Nanobody design against a Planctomycetia 8-oxo-dGTP diphosphatase

The target was 8-oxo-dGTP diphosphatase from Planctomycetia, possibly a single domain of it. The binder was a 116-residue nanobody. All structures here were computed, and every outcome reflects a prediction rather than a measured affinity.

Target sequence: MKQIAIAVVEHQDRFLIGQRPAGVALAGLWEFPGGKMHATETPEQAAVRECLEETGLVVAAKFRYPDRAHVYAHDAVQLHFVACEPSDPSAVPLAPFRWIARQELSNFEFPAGNRELLAILAQ

Starting nanobody: QVQLVESGGGLVQPGGRLRLSCAASGFTGPPGVTQWYRQSPGTERELVAAIWIESGNTDYGDSVKGRFTISRDNAKTTVYLEMNSLKPEDTATYYCSAFFLRRQYWGRGTQVTVSS

The two are predicted to dock like this:
Amino acid sequence: MKQIAIAVVEHQDRFLIGQRPAGVALAGLWEFPGGKMHATETPEQAAVRECLEETGLVVAAKFRYPDRAHVYAHDAVQLHFVACEPSDPSAVPLAPFRWIARQELSNFEFPAGNRELLAILAQ
Amino acid sequence: QVQLVESGGGLVQPGGRLRLSCAASGFTGPPGVTQWYRQSPGTERELVAAIWIESGNTDYGDSVKGRFTISRDNAKTTVYLEMNSLKPEDTATYYCSAFFLRRQYWGRGTQVTVSS
Repeated sequence: MKQIAIAVVEHQDRFLIGQRPAGVALAGLWEFPGGKMHATETPEQAAVRECLEETGLVVAAKFRYPDRAHVYAHDAVQLHFVACEPSDPSAVPLAPFRWIARQELSNFEFPAGNRELLAILAQ
Repeated sequence: QVQLVESGGGLVQPGGRLRLSCAASGFTGPPGVTQWYRQSPGTERELVAAIWIESGNTDYGDSVKGRFTISRDNAKTTVYLEMNSLKPEDTATYYCSAFFLRRQYWGRGTQVTVSS
């Protein structure tokens, strides 16, 4: 099972998300920054690293939302959701990432593995 | 205020069964997820099971898969952990946890002891 760390970056009741590019699995869906964990990383380390690589933002890990195991058609993943804050809230994230208000998250389509996280965030 | 109260712990022989309950009060709506954790002295707290309250989807720790079942009542105010085929390694304090309004809440725990 692949180990995936997700940086759930929040600032002022907004979350950092971006649309997945064409030509990859789940293309066109929206996502939080994240990716595969290295064998020696904690979920927190991986989430911070992936966020920097994908968005240019330096973030601090704050706490863990509950993990989620999910099976897609040809893949099984363990999702580690790490709550993060930006170190410099004025920094501009790299495209395609942008800040979306918590109450607007329901307007975006995410991979099915994020369903339960999104229910927590919507509260 | 939100409170989580565990019950159902006790002493049981190996191969036995117990049912833990986690009663929630003070919620202004259903929690997003309720979880069971356990901790033995000298170890880190580990996830045992989780249930996402609205979807009913569940997750289990590897060491308890096939032996433990998490469930909820129809009112979604009580979450259960059915523990079967208990082993001495299952001896721990079991804690209920829930996420509500993006904050995590914990109960005080209930002791489960599996001893011959």

The site spanned the target's C-terminal helix (around Glu116 and Ile120), the terminal Gln123, the loop and strand from Tyr65 to Arg68, and a charged patch containing Glu10 and Asp13. Numbering is sequential along each chain and follows no antibody scheme. Each candidate was made from the best design so far, called the baseline, and compared with it.

Candidate 1. D59W gave a large predicted loss. In CDR2, the binder's Asp59 had packed against target Arg68 and formed a salt bridge with it. Tryptophan is bulky and cannot supply that negative charge, and the variant had no reliable pose.

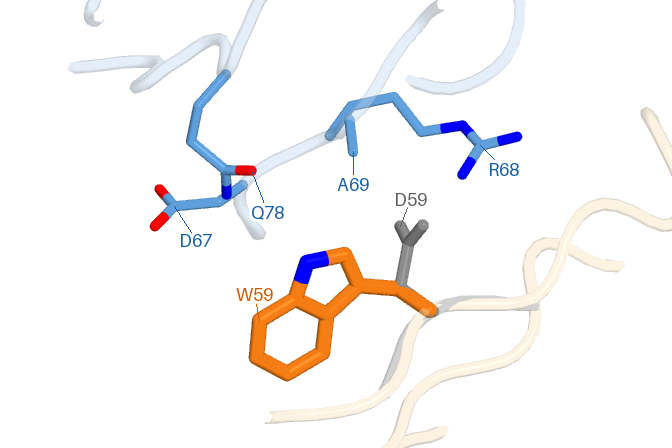
D59W laid onto the earlier design's pose near target Asp67, Arg68, Ala69 and Gln78, with the old side chain gray, the new one orange and target residues blue. In every panel, a dashed line is a polar contact in that particular model; some don't hold up in repeat predictions, and the text doesn't count them.

Candidate 2. V33I lowered predicted affinity. The binder's Val33, in CDR1, had rested on target Pro66 and Ile120. One more carbon may have crowded this spot, but no dependable pose emerged to show it.

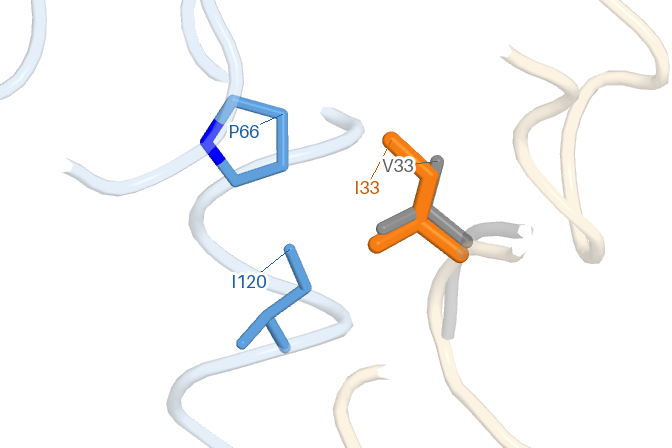
V33I beside target Pro66 and Ile120.

Candidate 3. D59T was strongly disfavored by the calculation. Threonine is close to aspartate in size but cannot form the salt bridge to target Arg68, and again no convincing pose was found. This suggested that charge mattered more than bulk.

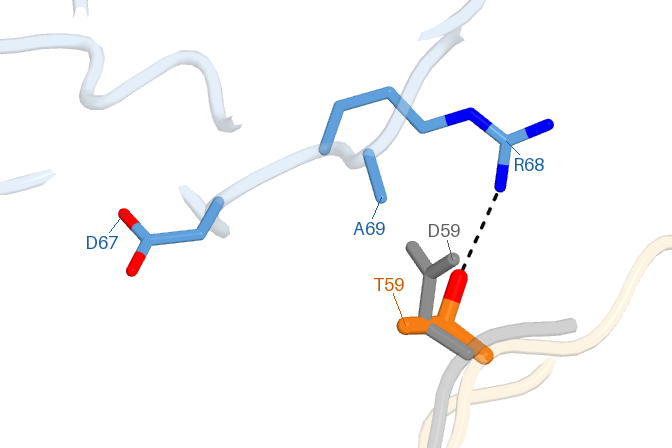
D59T near target Asp67, Arg68 and Ala69.

Candidate 4. F99W improved predicted binding and became the baseline. In CDR3, Phe99 had packed against target Tyr65 and Pro66. Tryptophan kept both and also reached Phe63 and Ile120, while the binder's Val33 lost its packing on Pro66. The larger ring probably helped by covering more of this hydrophobic patch.

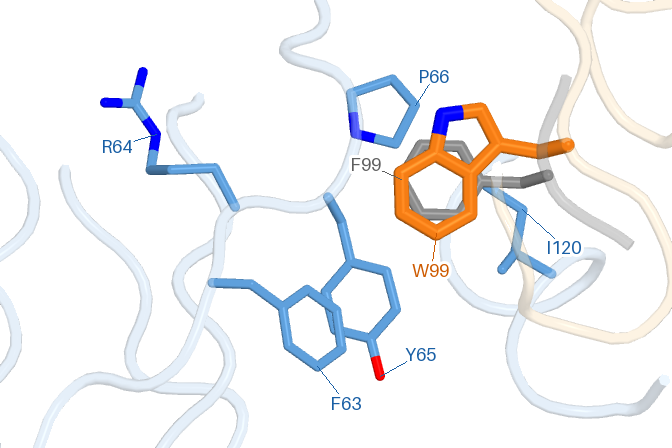
F99W with target Phe63, Arg64, Tyr65, Pro66 and Ile120.

Candidate 5. P30G left predicted binding essentially unchanged, so proline stayed. In this baseline the CDR1 residue only grazed target Gln123, as did glycine. The proline ring appeared to contribute little.

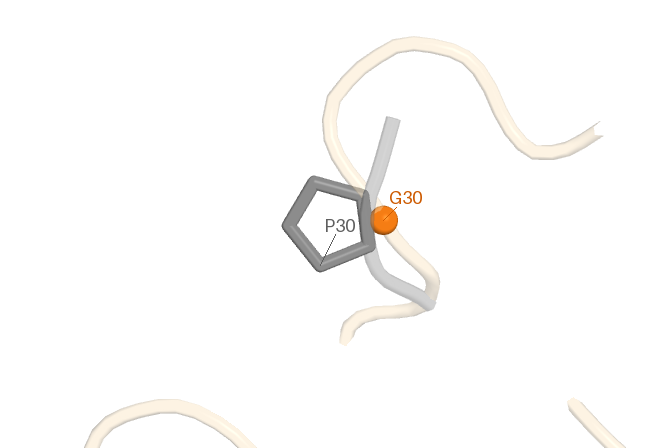
P30G, with no target residue near enough to be drawn.

Candidate 6. With D59K, predicted affinity fell sharply. Besides its packing and salt bridge with target Arg68, the baseline's Asp59 had a hydrogen bond to the backbone of target Ala69. Lysine reversed the charge and would be expected to repel the arginine. The model could not place the binder with confidence.

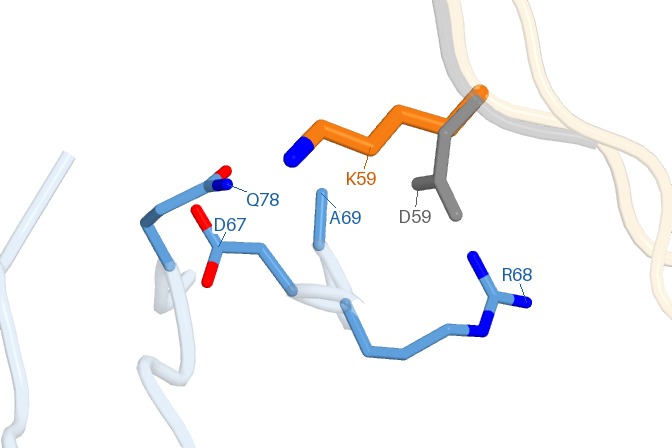
D59K laid onto the earlier design's pose, near target Asp67, Arg68, Ala69 and Gln78.

Candidate 7. V33T greatly reduced predicted binding and yielded no trustworthy pose. Val33 now only brushed target Pro66 and Ile120, so its contacts did not explain a loss this large. Since both a larger and a more polar residue had fared worse, the position may have needed valine's size and nonpolar character together.

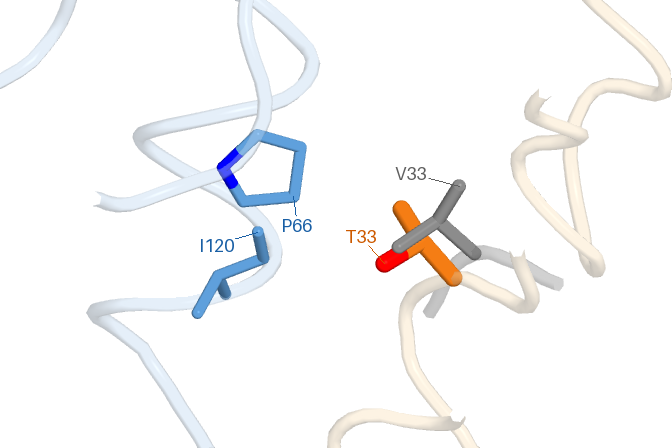
V33T beside target Pro66 and Ile120.

Candidate 8. G32A produced a large predicted gain and was carried forward with F99W. Gly32, in CDR1, had made only marginal contact with target Gln123, whereas alanine packed against target Ile120. The binder's Trp52 stopped packing on target Arg68. The added methyl group probably filled a small hydrophobic gap and may also have stiffened the loop.

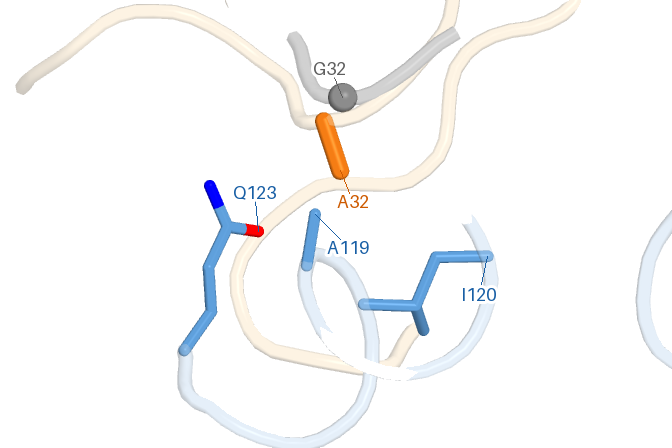
G32A with target Ala119, Ile120 and Gln123.

Candidate 9. For W99L, predicted affinity was much lower. Leucine held on to target Pro66 and Ile120 but gave up the aromatic residues Phe63 and Tyr65. The binder's Trp52 regained its packing on target Arg68, which did not make up the difference. Hydrophobicity alone seemed insufficient at position 99.

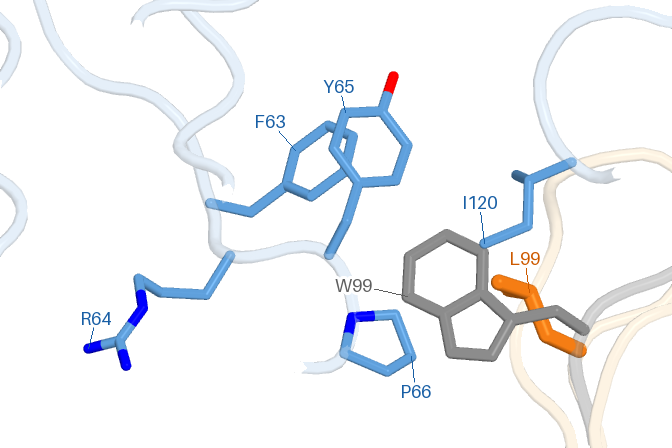
W99L with target Phe63, Arg64, Tyr65, Pro66 and Ile120.

Candidate 10. W99F, a return to the starting residue, gave a predicted loss. Phenylalanine packed against target Tyr65, Pro66 and Ile120 but fell short of Phe63. The loss was milder than with leucine, consistent with a preference for broad aromatic coverage.

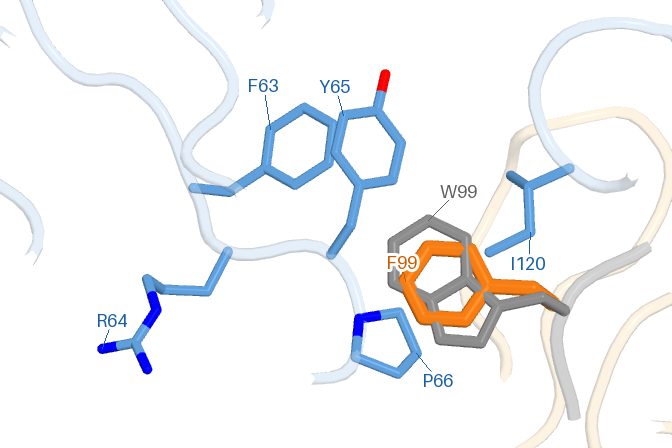
W99F with target Phe63, Arg64, Tyr65, Pro66 and Ile120.

Candidate 11. D59Y caused a steep drop in predicted affinity. Tyrosine made no persistent contact with the target, giving up aspartate's interactions with Arg68 and Ala69. Elsewhere in CDR2, Trp52 lost its packing on target Ile120 and Ser55 its hydrogen bond to target Glu116, although the binder's Ala32 gained packing on Gln123. The salt bridge may therefore have helped position the whole loop.

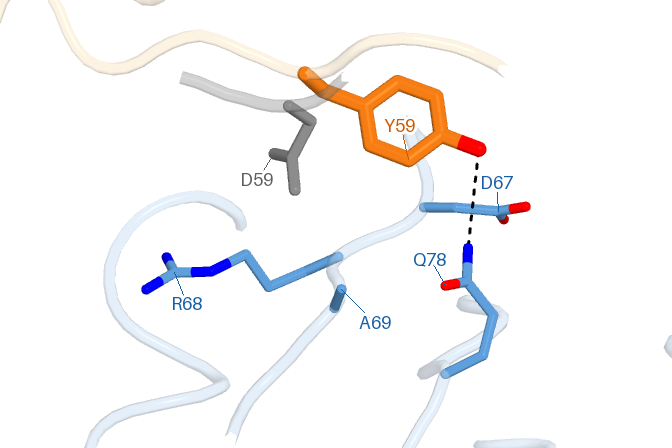
D59Y near target Asp67, Arg68, Ala69 and Gln78.

Candidate 12. L101Q made no clear difference to predicted affinity and was not kept. Leucine in CDR3 had packed against target Gln123 and made a backbone hydrogen bond to it. Glutamine lost the packing but retained the bond, suggesting that the side chain mattered little.

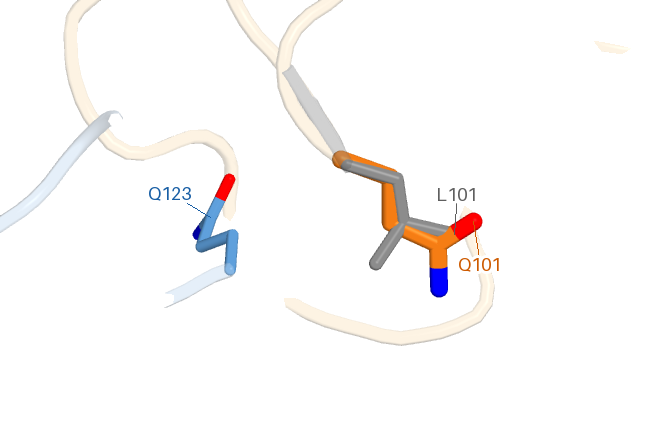
L101Q beside target Gln123.

Candidate 13. R102G led to a large predicted loss. The binder's Arg102, in CDR3, had formed salt bridges with target Glu10 and Asp13. It had also packed against Leu121 and, despite their like charges, the target's own Arg102. Glycine made only a backbone-to-backbone hydrogen bond with target Ile120. Elsewhere, the binder's Val33 gained packing on Ile120 and Asp59 lost its packing on Arg68. The arginine's salt bridges and packing probably outweighed any repulsion.

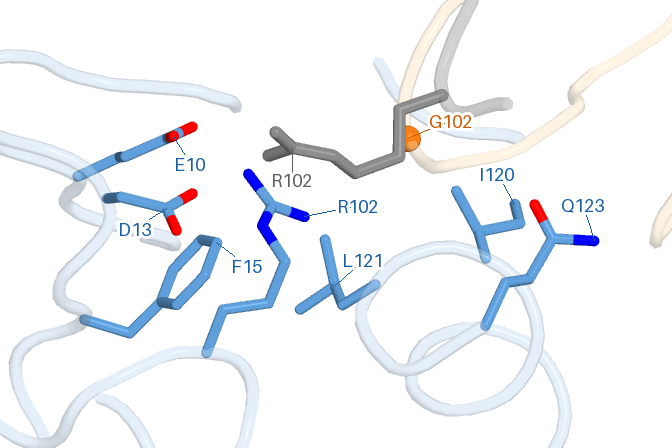
R102G with target Glu10, Asp13, Phe15, Arg102, Ile120, Leu121 and Gln123.

Candidate 14. With S55D, predicted binding was greatly reduced. The binder's Ser55 had packed against target Arg115 and hydrogen-bonded to Glu116; aspartate instead formed a salt bridge with Arg115. The binder's Trp52 lost its packing on target Pro66 and Ile120, while Ala32 gained packing on Gln123 and Val33 on Ile120. A negative charge near Glu116 may have displaced CDR2, costing more than the new salt bridge returned.

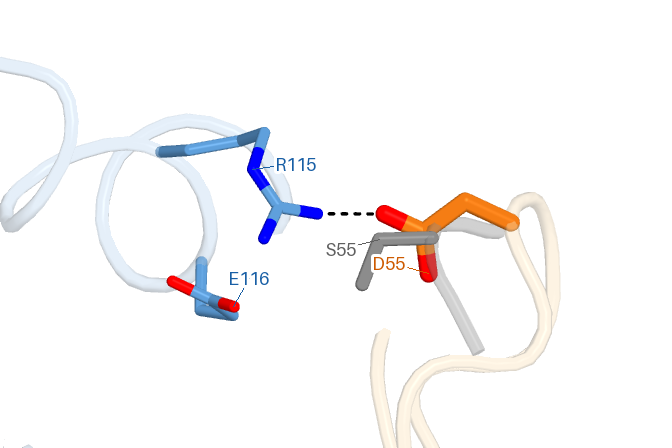
S55D beside target Arg115 and Glu116.

Candidate 15. W99T lowered predicted affinity by a wide margin. Threonine packed only against target Ile120, losing Phe63, Tyr65 and Pro66. A small, partly polar side chain presumably left too much of the hydrophobic patch uncovered.

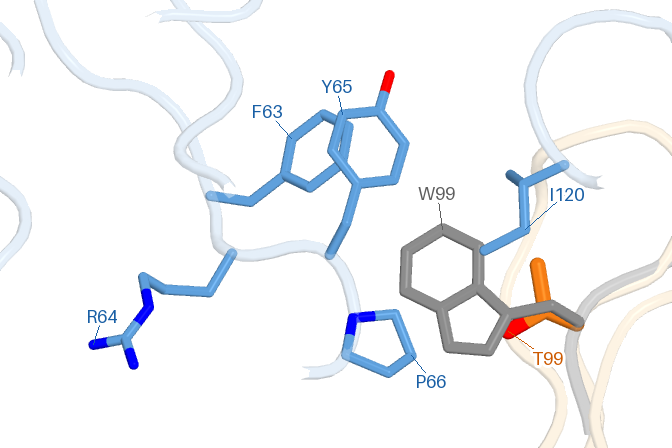
W99T with target Phe63, Arg64, Tyr65, Pro66 and Ile120.

Candidate 16. F100I was about neutral for predicted binding, and phenylalanine was retained. Both side chains at this CDR3 position made only slight contact with target Gln123, so the interface had little to gain or lose.

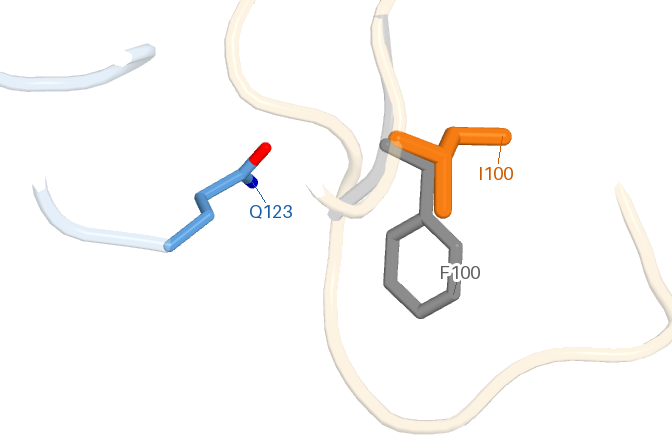
F100I beside target Gln123.

Candidate 17. With S55F, predicted affinity rose, and the change was kept. Phenylalanine gave up serine's hydrogen bond to target Glu116 but packed along Arg115, Glu116 and Ala119. The binder's Asn57 gained a hydrogen bond to Arg115, and Asp59 lost its packing on Arg68 while keeping the salt bridge. An uncharged ring probably suited this helix face because it could lie on the alanine and on the carbon portions of the charged side chains.

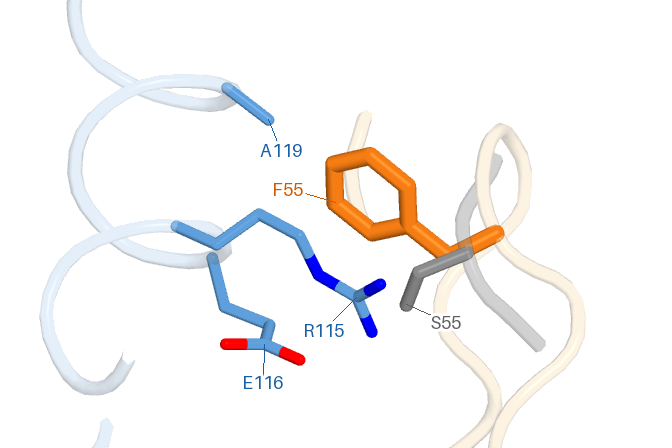
S55F with target Arg115, Glu116 and Ala119.

Candidate 17 was the best design overall, carrying G32A+S55F+F99W. Its interface was modelled with confidence, and its predicted affinity was much higher than that of the starting nanobody.

Final nanobody: QVQLVESGGGLVQPGGRLRLSCAASGFTGPPAVTQWYRQSPGTERELVAAIWIEFGNTDYGDSVKGRFTISRDNAKTTVYLEMNSLKPEDTATYYCSAWFLRRQYWGRGTQVTVSS

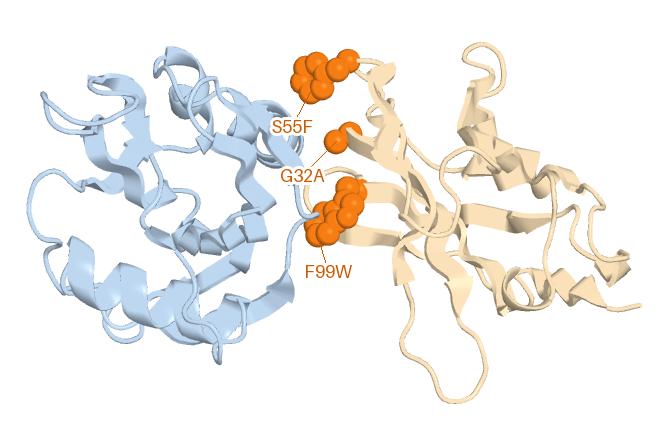
The whole final complex, with the target pale blue, the binder pale orange and side chains that differ from the start as orange spheres.

Against this target, the predictions favored broad hydrophobic packing flanked by charge pairs. Binder position 99 did best with tryptophan, spanning target Phe63, Tyr65, Pro66 and Ile120. Position 32 preferred alanine to glycine against Ile120, and position 55 preferred an aromatic ring along the target helix. The charge pairs called for aspartate at 59, facing target Arg68, and arginine at 102, facing target Glu10 and Asp13. The binder's Trp52 and Asn57 also contacted the helix but were never varied.

The calculation disfavored neutral or positive residues at 59, smaller side chains at 99, glycine at 102, aspartate at 55, and isoleucine or threonine in place of Val33. Binder positions 30, 100 and 101, all near target Gln123, each tolerated the one change tried, with no predicted gain.